Binder variants against the amidase AmpD

The target is 1,6-anhydro-N-acetylmuramyl-L-alanine amidase AmpD from Bdelloidea.

Target sequence: MRSTGLFTIMVCLICAANFQYSMAEAVESRAAPVNTMLTGLADILRKAGLKVVEVAGWKTRGHGVMSSVKGIICHHTAGAKTGDYPSLAVVRDGRPDLKGPIAQLGLGRTGTWYVIAAGKAWHAGSTKDDSIYGNSNAIGIEAEGVGLPATDTGHKNWPEVQYQSYIKGVKALQKAYGVATARVLGHKEAAVPKGRKIDPNFSMAEFRAALNK

Starting minibinder: QQYFDSYAQASEQQLIDAFNHIKKLVKKGDSGENRVAINDSYRDFLKAVDPKTASPQLKRYYREVKEIYRRYRQ

In silico complex, binder last:
Amino acid sequence: MRSTGLFTIMVCLICAANFQYSMAEAVESRAAPVNTMLTGLADILRKAGLKVVEVAGWKTRGHGVMSSVKGIICHHTAGAKTGDYPSLAVVRDGRPDLKGPIAQLGLGRTGTWYVIAAGKAWHAGSTKDDSIYGNSNAIGIEAEGVGLPATDTGHKNWPEVQYQSYIKGVKALQKAYGVATARVLGHKEAAVPKGRKIDPNFSMAEFRAALNK
Amino acid sequence: QQYFDSYAQASEQQLIDAFNHIKKLVKKGDSGENRVAINDSYRDFLKAVDPKTASPQLKRYYREVKEIYRRYRQ
């Protein structure tokens, strides 16, 4: 009886320590991309069971290579009200005042992922730590949404299939690139000065909580 | 339709901070990546400030940022 109780306590403590150690080792042991094009993006998302559209030329599209992948920035497009991913051309090619690609990844209203660029994209602007969240160091995801009203509560303006696909895709990217949940930010959280950006218009706290389940 | 939303209901202090940030970026010099950061920042500022109703300080900053825009626009 005493030996059985001690064994149970030891197993619980060993399991808890092994879990924390295993999680830390898994994050540290993953290959981190350095000065490279992210040509694995489509395979990562498909392996997670997601619908993926590879946008023609994506493997060579970018403003140069990624220096690293240390963060993930969540955006909304502020695009058209209808359609799966009506903002594709803008995210791929840009607008008159900002050359594309503007993000590596798009996410349509049906939960379909669009792989747009393997290289650097102009999504972040100035951030609170460019070595983690800047364009050279963070994957940008432009999910299709009108973006109004601005909010950090719930996700009522987002189809559930799209919101769940967003969570699942980000989890897959986190696993593949070793990005901790604390480094998954909304643009509204990463951008400086504070308040410069308002996207995405869902709760980032709830989104990050969902990533850990 | 607008793409990539910026400032909503910015306070006067947030717009002063935005101006000071633009000045900081300009001091870093004209590199390709820094030019993109400057372009993003002054466009967000100029969109957020109404020069007809702004305080005297923000009117002066608006004029300075327009000069930066002429220098760095694509």

Every structure and binding outcome here is a computer prediction rather than a measurement.

1. True or false: the binder mutations S6I/D17W change binding very little. Result: False; predicted binding deteriorates sharply. Loop residue S6 only grazes target R196, K197 and I198, and D17 in helix 1 grazes target P193. Bulkier side chains may not fit, but the variant cannot be placed reliably, so the cause is uncertain. The starting design remains the baseline, the best design so far.

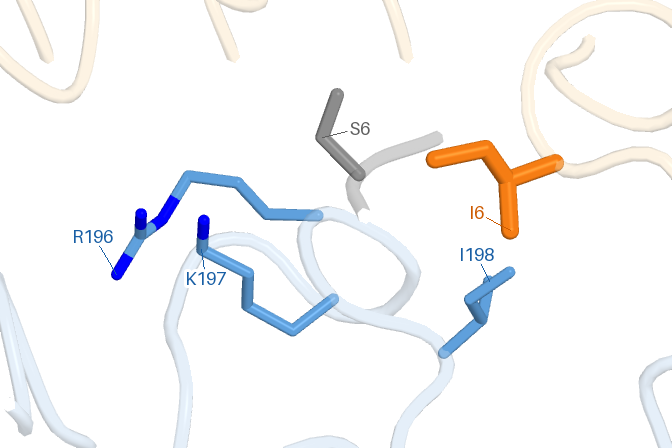
S6I, overlaid on the earlier pose near target R196, K197 and I198, with the old side chain gray, the new one orange and target residues blue. These views use one predicted model apiece and draw its polar contacts as dashes; some don't hold up in repeat predictions, and the text doesn't count them.

2. Does Y3A/D44H leave binding intact? Result: No, it severely impairs predicted binding. Loop residue Y3 rests against target G79, S87 and V90, while D44 in helix 2 forms salt bridges with target R196 and K197. Losing either the ring or the negative charge could hurt, and no dependable structure emerges to distinguish them.

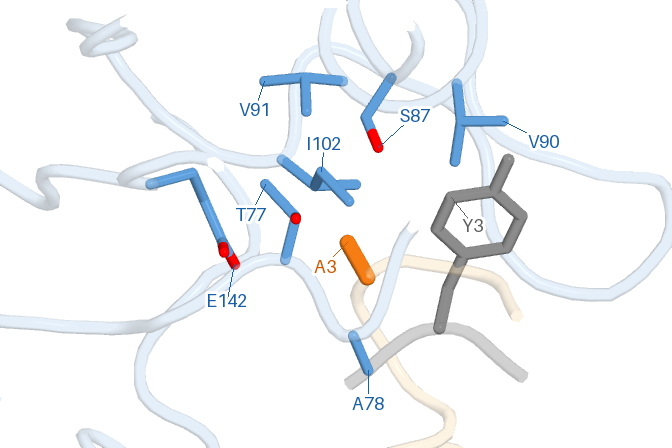
Y3A among target residues including S87, V90 and I102.

3. Does Y3L represent an improvement? Result: No; predicted binding is neither better nor worse. Leucine gives up the tyrosine's packing against target G79, S87 and V90 and finds no lasting replacement, which suggests that the ring contributes little in this pose. The baseline stands.

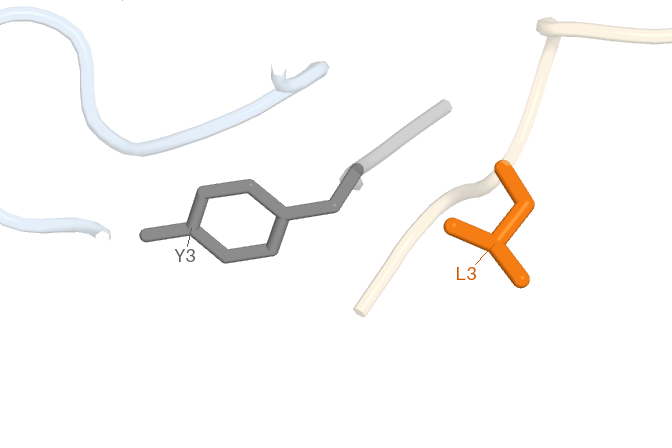
Y3L, with the old binder overlaid on the new pose and no target residue near enough to draw.

4. True or false: compared with the baseline, G32E changes binding very little. Result: False; predicted binding improves greatly. Glycine in helix 2 has no stable partner, whereas glutamate lies against target W122. The pose shifts, and binder N39 gains a hydrogen bond to the backbone of target D97. The glutamate's methylene groups may cover the indole ring, and replacing glycine may also steady the helix. G32E joins the baseline.

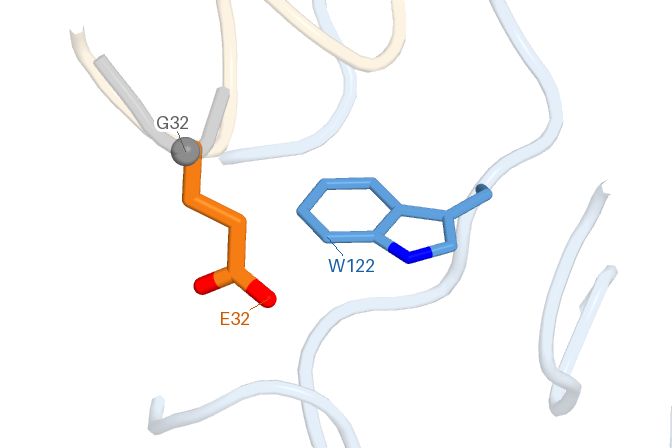
G32E beside target W122.

5. Does A18I leave binding intact? Result: Yes, predicted binding is essentially untouched. Alanine in helix 1 just brushes target P193, while isoleucine packs against both P193 and R196. As the pose shifts, binder D17 also meets P193, but binder Y7 loses its packing with target G195 and R196. Gains and losses plausibly cancel, and A18I is not kept.

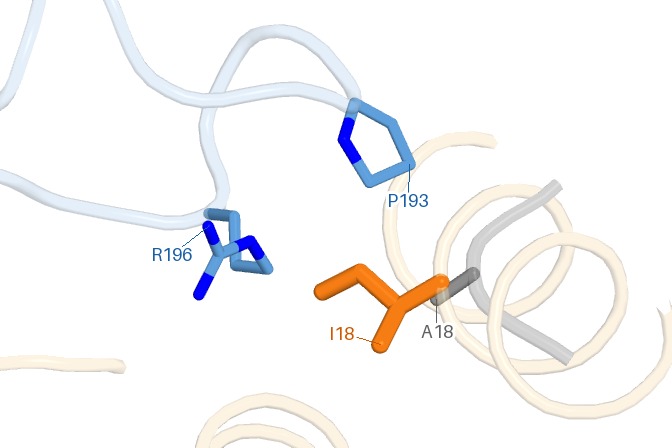
A18I beside target P193 and R196.

6. Is Q2F/D40F an improvement? Result: No, a large predicted regression. Loop position 2 leaves target L148 for V90 and R95, adding a backbone hydrogen bond to R95. In helix 2, position 40 trades salt bridges with target R196 and K197 for packing against L98, W122, H123 and G125. The new aromatic contacts may not repay the lost charge pairing, though neither mutation is tested alone.

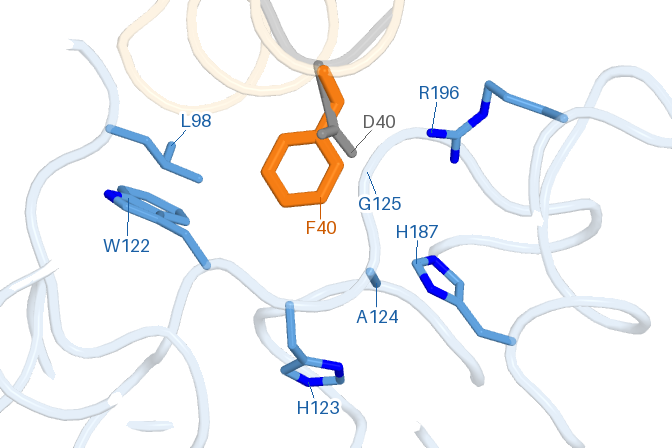
D40F among target residues including L98, W122, H123 and R196.

7. True or false: H21Y/S41G makes little difference to binding. Result: False; predicted binding falls steeply. H21 in helix 1 sits against target S126 and P193, and S41 in helix 2 lightly contacts target S126 and R196. Tyrosine might crowd its site, or glycine might loosen the helix, but without a trustworthy pose both ideas are conjecture.

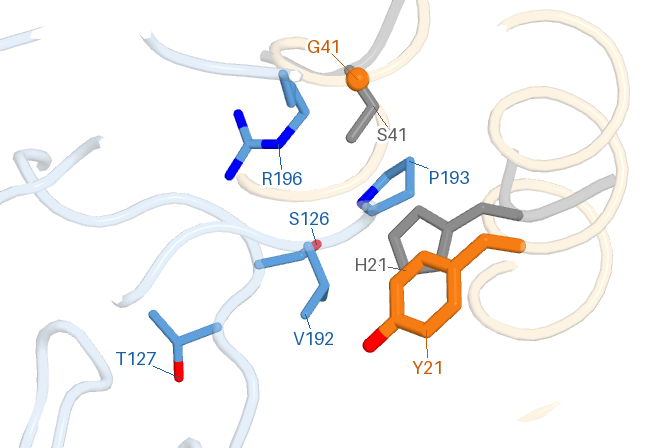
H21Y/S41G near target S126, T127, V192, P193 and R196.

8. Does Y3L/A8I leave binding intact? Result: Yes, and predicted binding improves. In the current baseline, neither loop residue holds a contact. Now L3 nestles against target T77, V90 and I102, and I8 meets target I198, pairing aliphatic side chains with largely nonpolar surfaces. Binder D17 and L25 also gain packing with target P193 and S126 respectively, and binder K28 forms a salt bridge with target D130. Since Y3L alone is neutral in the starting design, the gain may depend on A8I or on the shifted pose. Both mutations are carried forward.

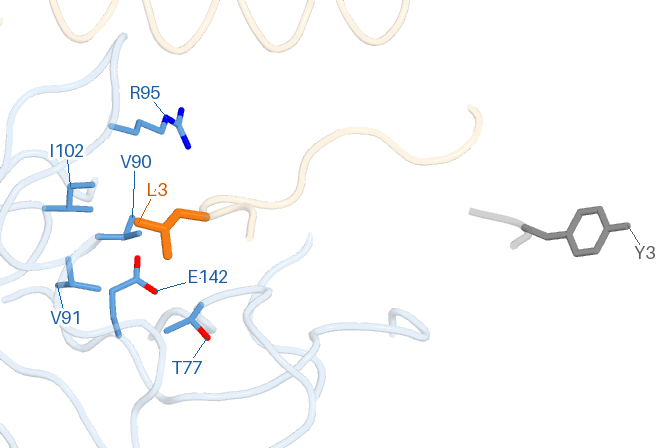
Y3L, with the old binder overlaid on the new pose, near target residues including T77, V90 and I102.

9. Does Q2L/D44L represent an improvement? Result: No, predicted binding is far worse. L2 turns a glancing contact into backbone hydrogen bonds with target A78 and G79 and packing against G79 and V90. L44 still touches target R196 but cannot form salt bridges with it or K197. Binder D5 and Y7 also lose backbone hydrogen bonds to target I198 and R196. Removing the acid probably loosens the hold on this basic loop.

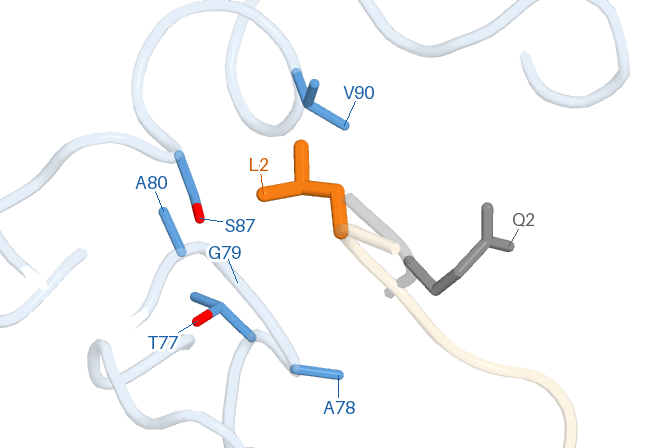
Q2L near target residues including A78, G79 and V90.

10. True or false: E32P/V36A changes binding very little. Result: False; modelled binding deteriorates. Both helix 2 positions lean on target W122 in the baseline. A36 still does, but P32 scarcely reaches it, and binder D17, H21 and L25 in helix 1 lose contacts. Thinner coverage of the ring, or proline's tendency to distort helices, could be responsible.

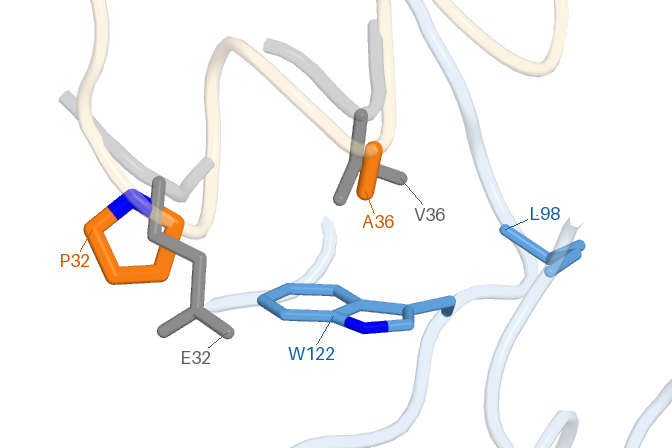
E32P/V36A beside target L98 and W122.

11. Does binding survive A37N/Y69E? Result: Yes, and it is predicted to improve. Alanine in helix 2 only skims target S126, whereas asparagine fits against G125 and S126, an area that may suit a small polar side chain. Position 69 in helix 3 has no persistent target contact before or after, so contacts cannot explain any part it plays. Binder H21 loses target V192 and binder N39 its bond to target D97, yet the pair enters the baseline.

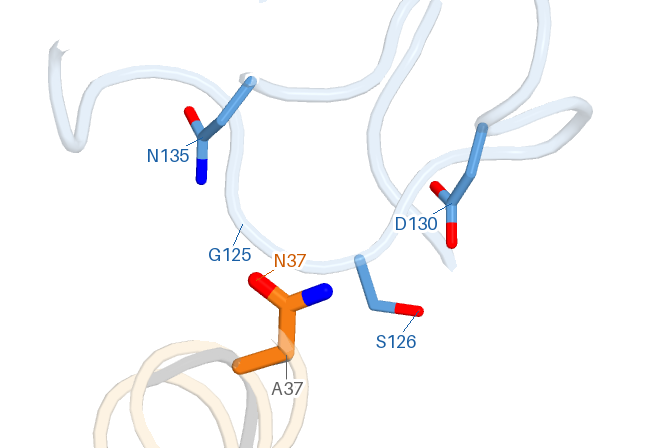
A37N near target G125, S126, D130 and N135.

12. Is F4Y/D40W an improvement? Result: No, a predicted regression. Loop position 4 keeps target R95 and swaps L98 for D97, gaining a hydrogen bond. W40 spreads across target L98, H123, A124, G125 and H187 but forfeits the salt bridges to R196 and K197, and binder D44 loses its K197 bridge too. Again, added surface seems a poor substitute for complementary charge.

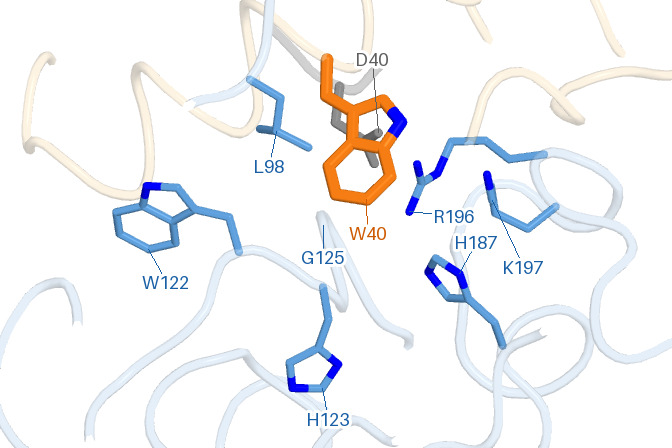
D40W among target residues including L98, H123, H187, R196 and K197.

13. True or false: Q2M/L3N changes binding very little. Result: True, according to the prediction. N3 loses the leucine's backbone hydrogen bond to target T77 and its packing with T77, V90 and I102. Meanwhile, position 2 leaves target G79 and S87 to take over T77 and I102. One hydrophobic residue apparently stands in for its neighbor. The baseline is unchanged.

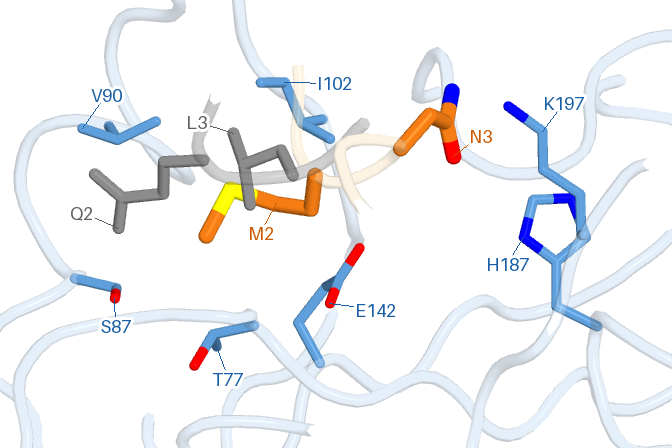
Q2M/L3N, with the old binder overlaid on the new pose, near target residues including T77, S87, V90 and I102.

14. Does Q2S/E33T leave binding intact? Result: No, it impairs computed binding. E33 in helix 2 forms a salt bridge with target K120, lies against W122 and hydrogen bonds to N135 and S136. Threonine, shorter and uncharged, hardly reaches this site. S2 also drops the contacts with target G79 and S87. Since variant 13 tolerates losing those, the glutamate is the likelier cause.

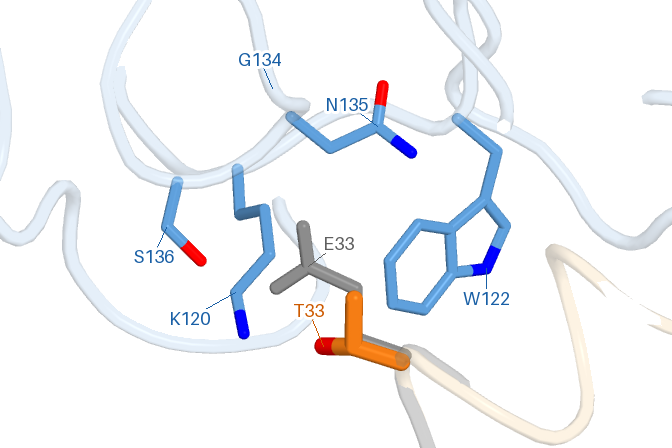
E33T near target K120, W122, G134, N135 and S136.

15. Does V36A/D44Q represent an improvement? Result: No, the predicted regression is large. A36 retains contact with target W122, but Q44 makes only faint contact with target R196 and K197 in place of salt bridges. Binder Y7 also loses its backbone hydrogen bond to R196. A neutral amide appears unable to replace the carboxylate, although V36A may share the cost.

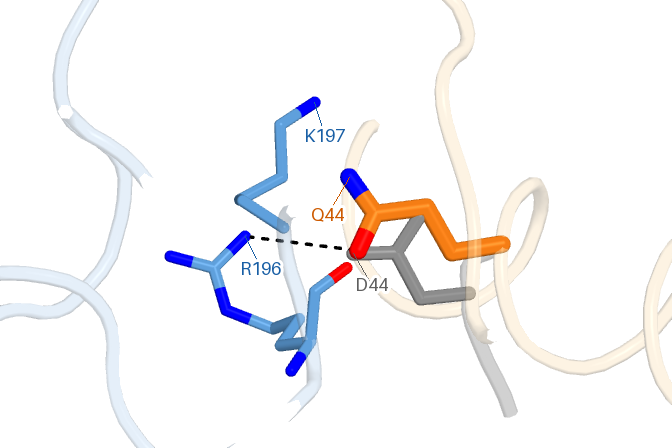
D44Q beside target R196 and K197.

16. True or false: L3V/E32G makes little difference to binding. Result: False; binding is expected to weaken. The shorter valine gives up target T77, V90 and I102 and merely grazes A78, while glycine abandons target W122. Salt bridges from binder K28 to target D130 and binder D40 to target R196 also vanish. The decline agrees with variant 4, though both mutations may contribute.

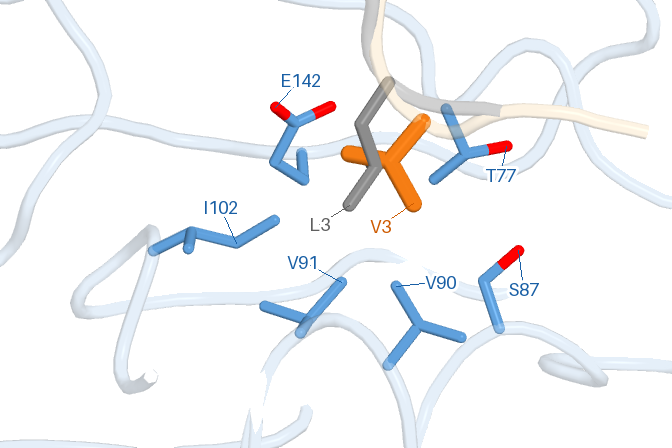
L3V near target residues including T77, V90 and I102.

17. Does Y7I/D40W leave binding intact? Result: No, predicted binding suffers badly. Loop residue I7 still touches target R196 but lacks the tyrosine's backbone hydrogen bond to it and packing against G195. W40 again exchanges salt bridges to target R196 and K197 for packing around L98 and H123. Both mutations take contacts from the same target loop, which may explain the size of the drop.

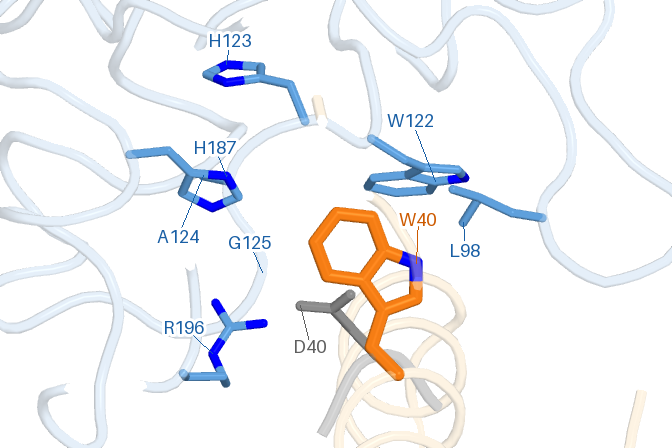
D40W among target residues including L98, H123, G125, H187 and R196.

The best design overall is variant 11, which carries Y3L/A8I/G32E/A37N/Y69E and is predicted to bind far better than the start.

Its sequence: QQLFDSYIQASEQQLIDAFNHIKKLVKKGDSEENRVNINDSYRDFLKAVDPKTASPQLKRYYREVKEIERRYRQ

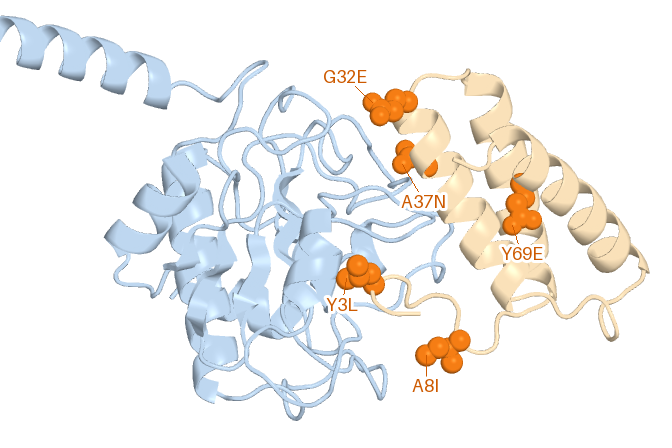
The final complex, with the target pale blue, the binder pale orange and side chains that differ from the start as orange spheres.

So what does this target want from a binder? The predictions favor acidic side chains at binder positions 40 and 44, facing target R196 and K197, with binder Y7 holding the same loop through its backbone. Every variant that removes either acid fares worse, although each also carries another mutation. Around target W122, they favor binder E32, the only gain traced to a single mutation, alongside V36 and an E33 long enough to reach target K120 and S136.

The favored design also has aliphatic residues at binder positions 3 and 8, facing target I102 and I198, though methionine at position 2 can apparently cover for L3. Binder H21 and N37 sit against target S126. The predictions argue against trading salt bridges for aromatic bulk, against variants that put glycine or proline into helix 2, and against enlarging binder positions 6 and 17 together.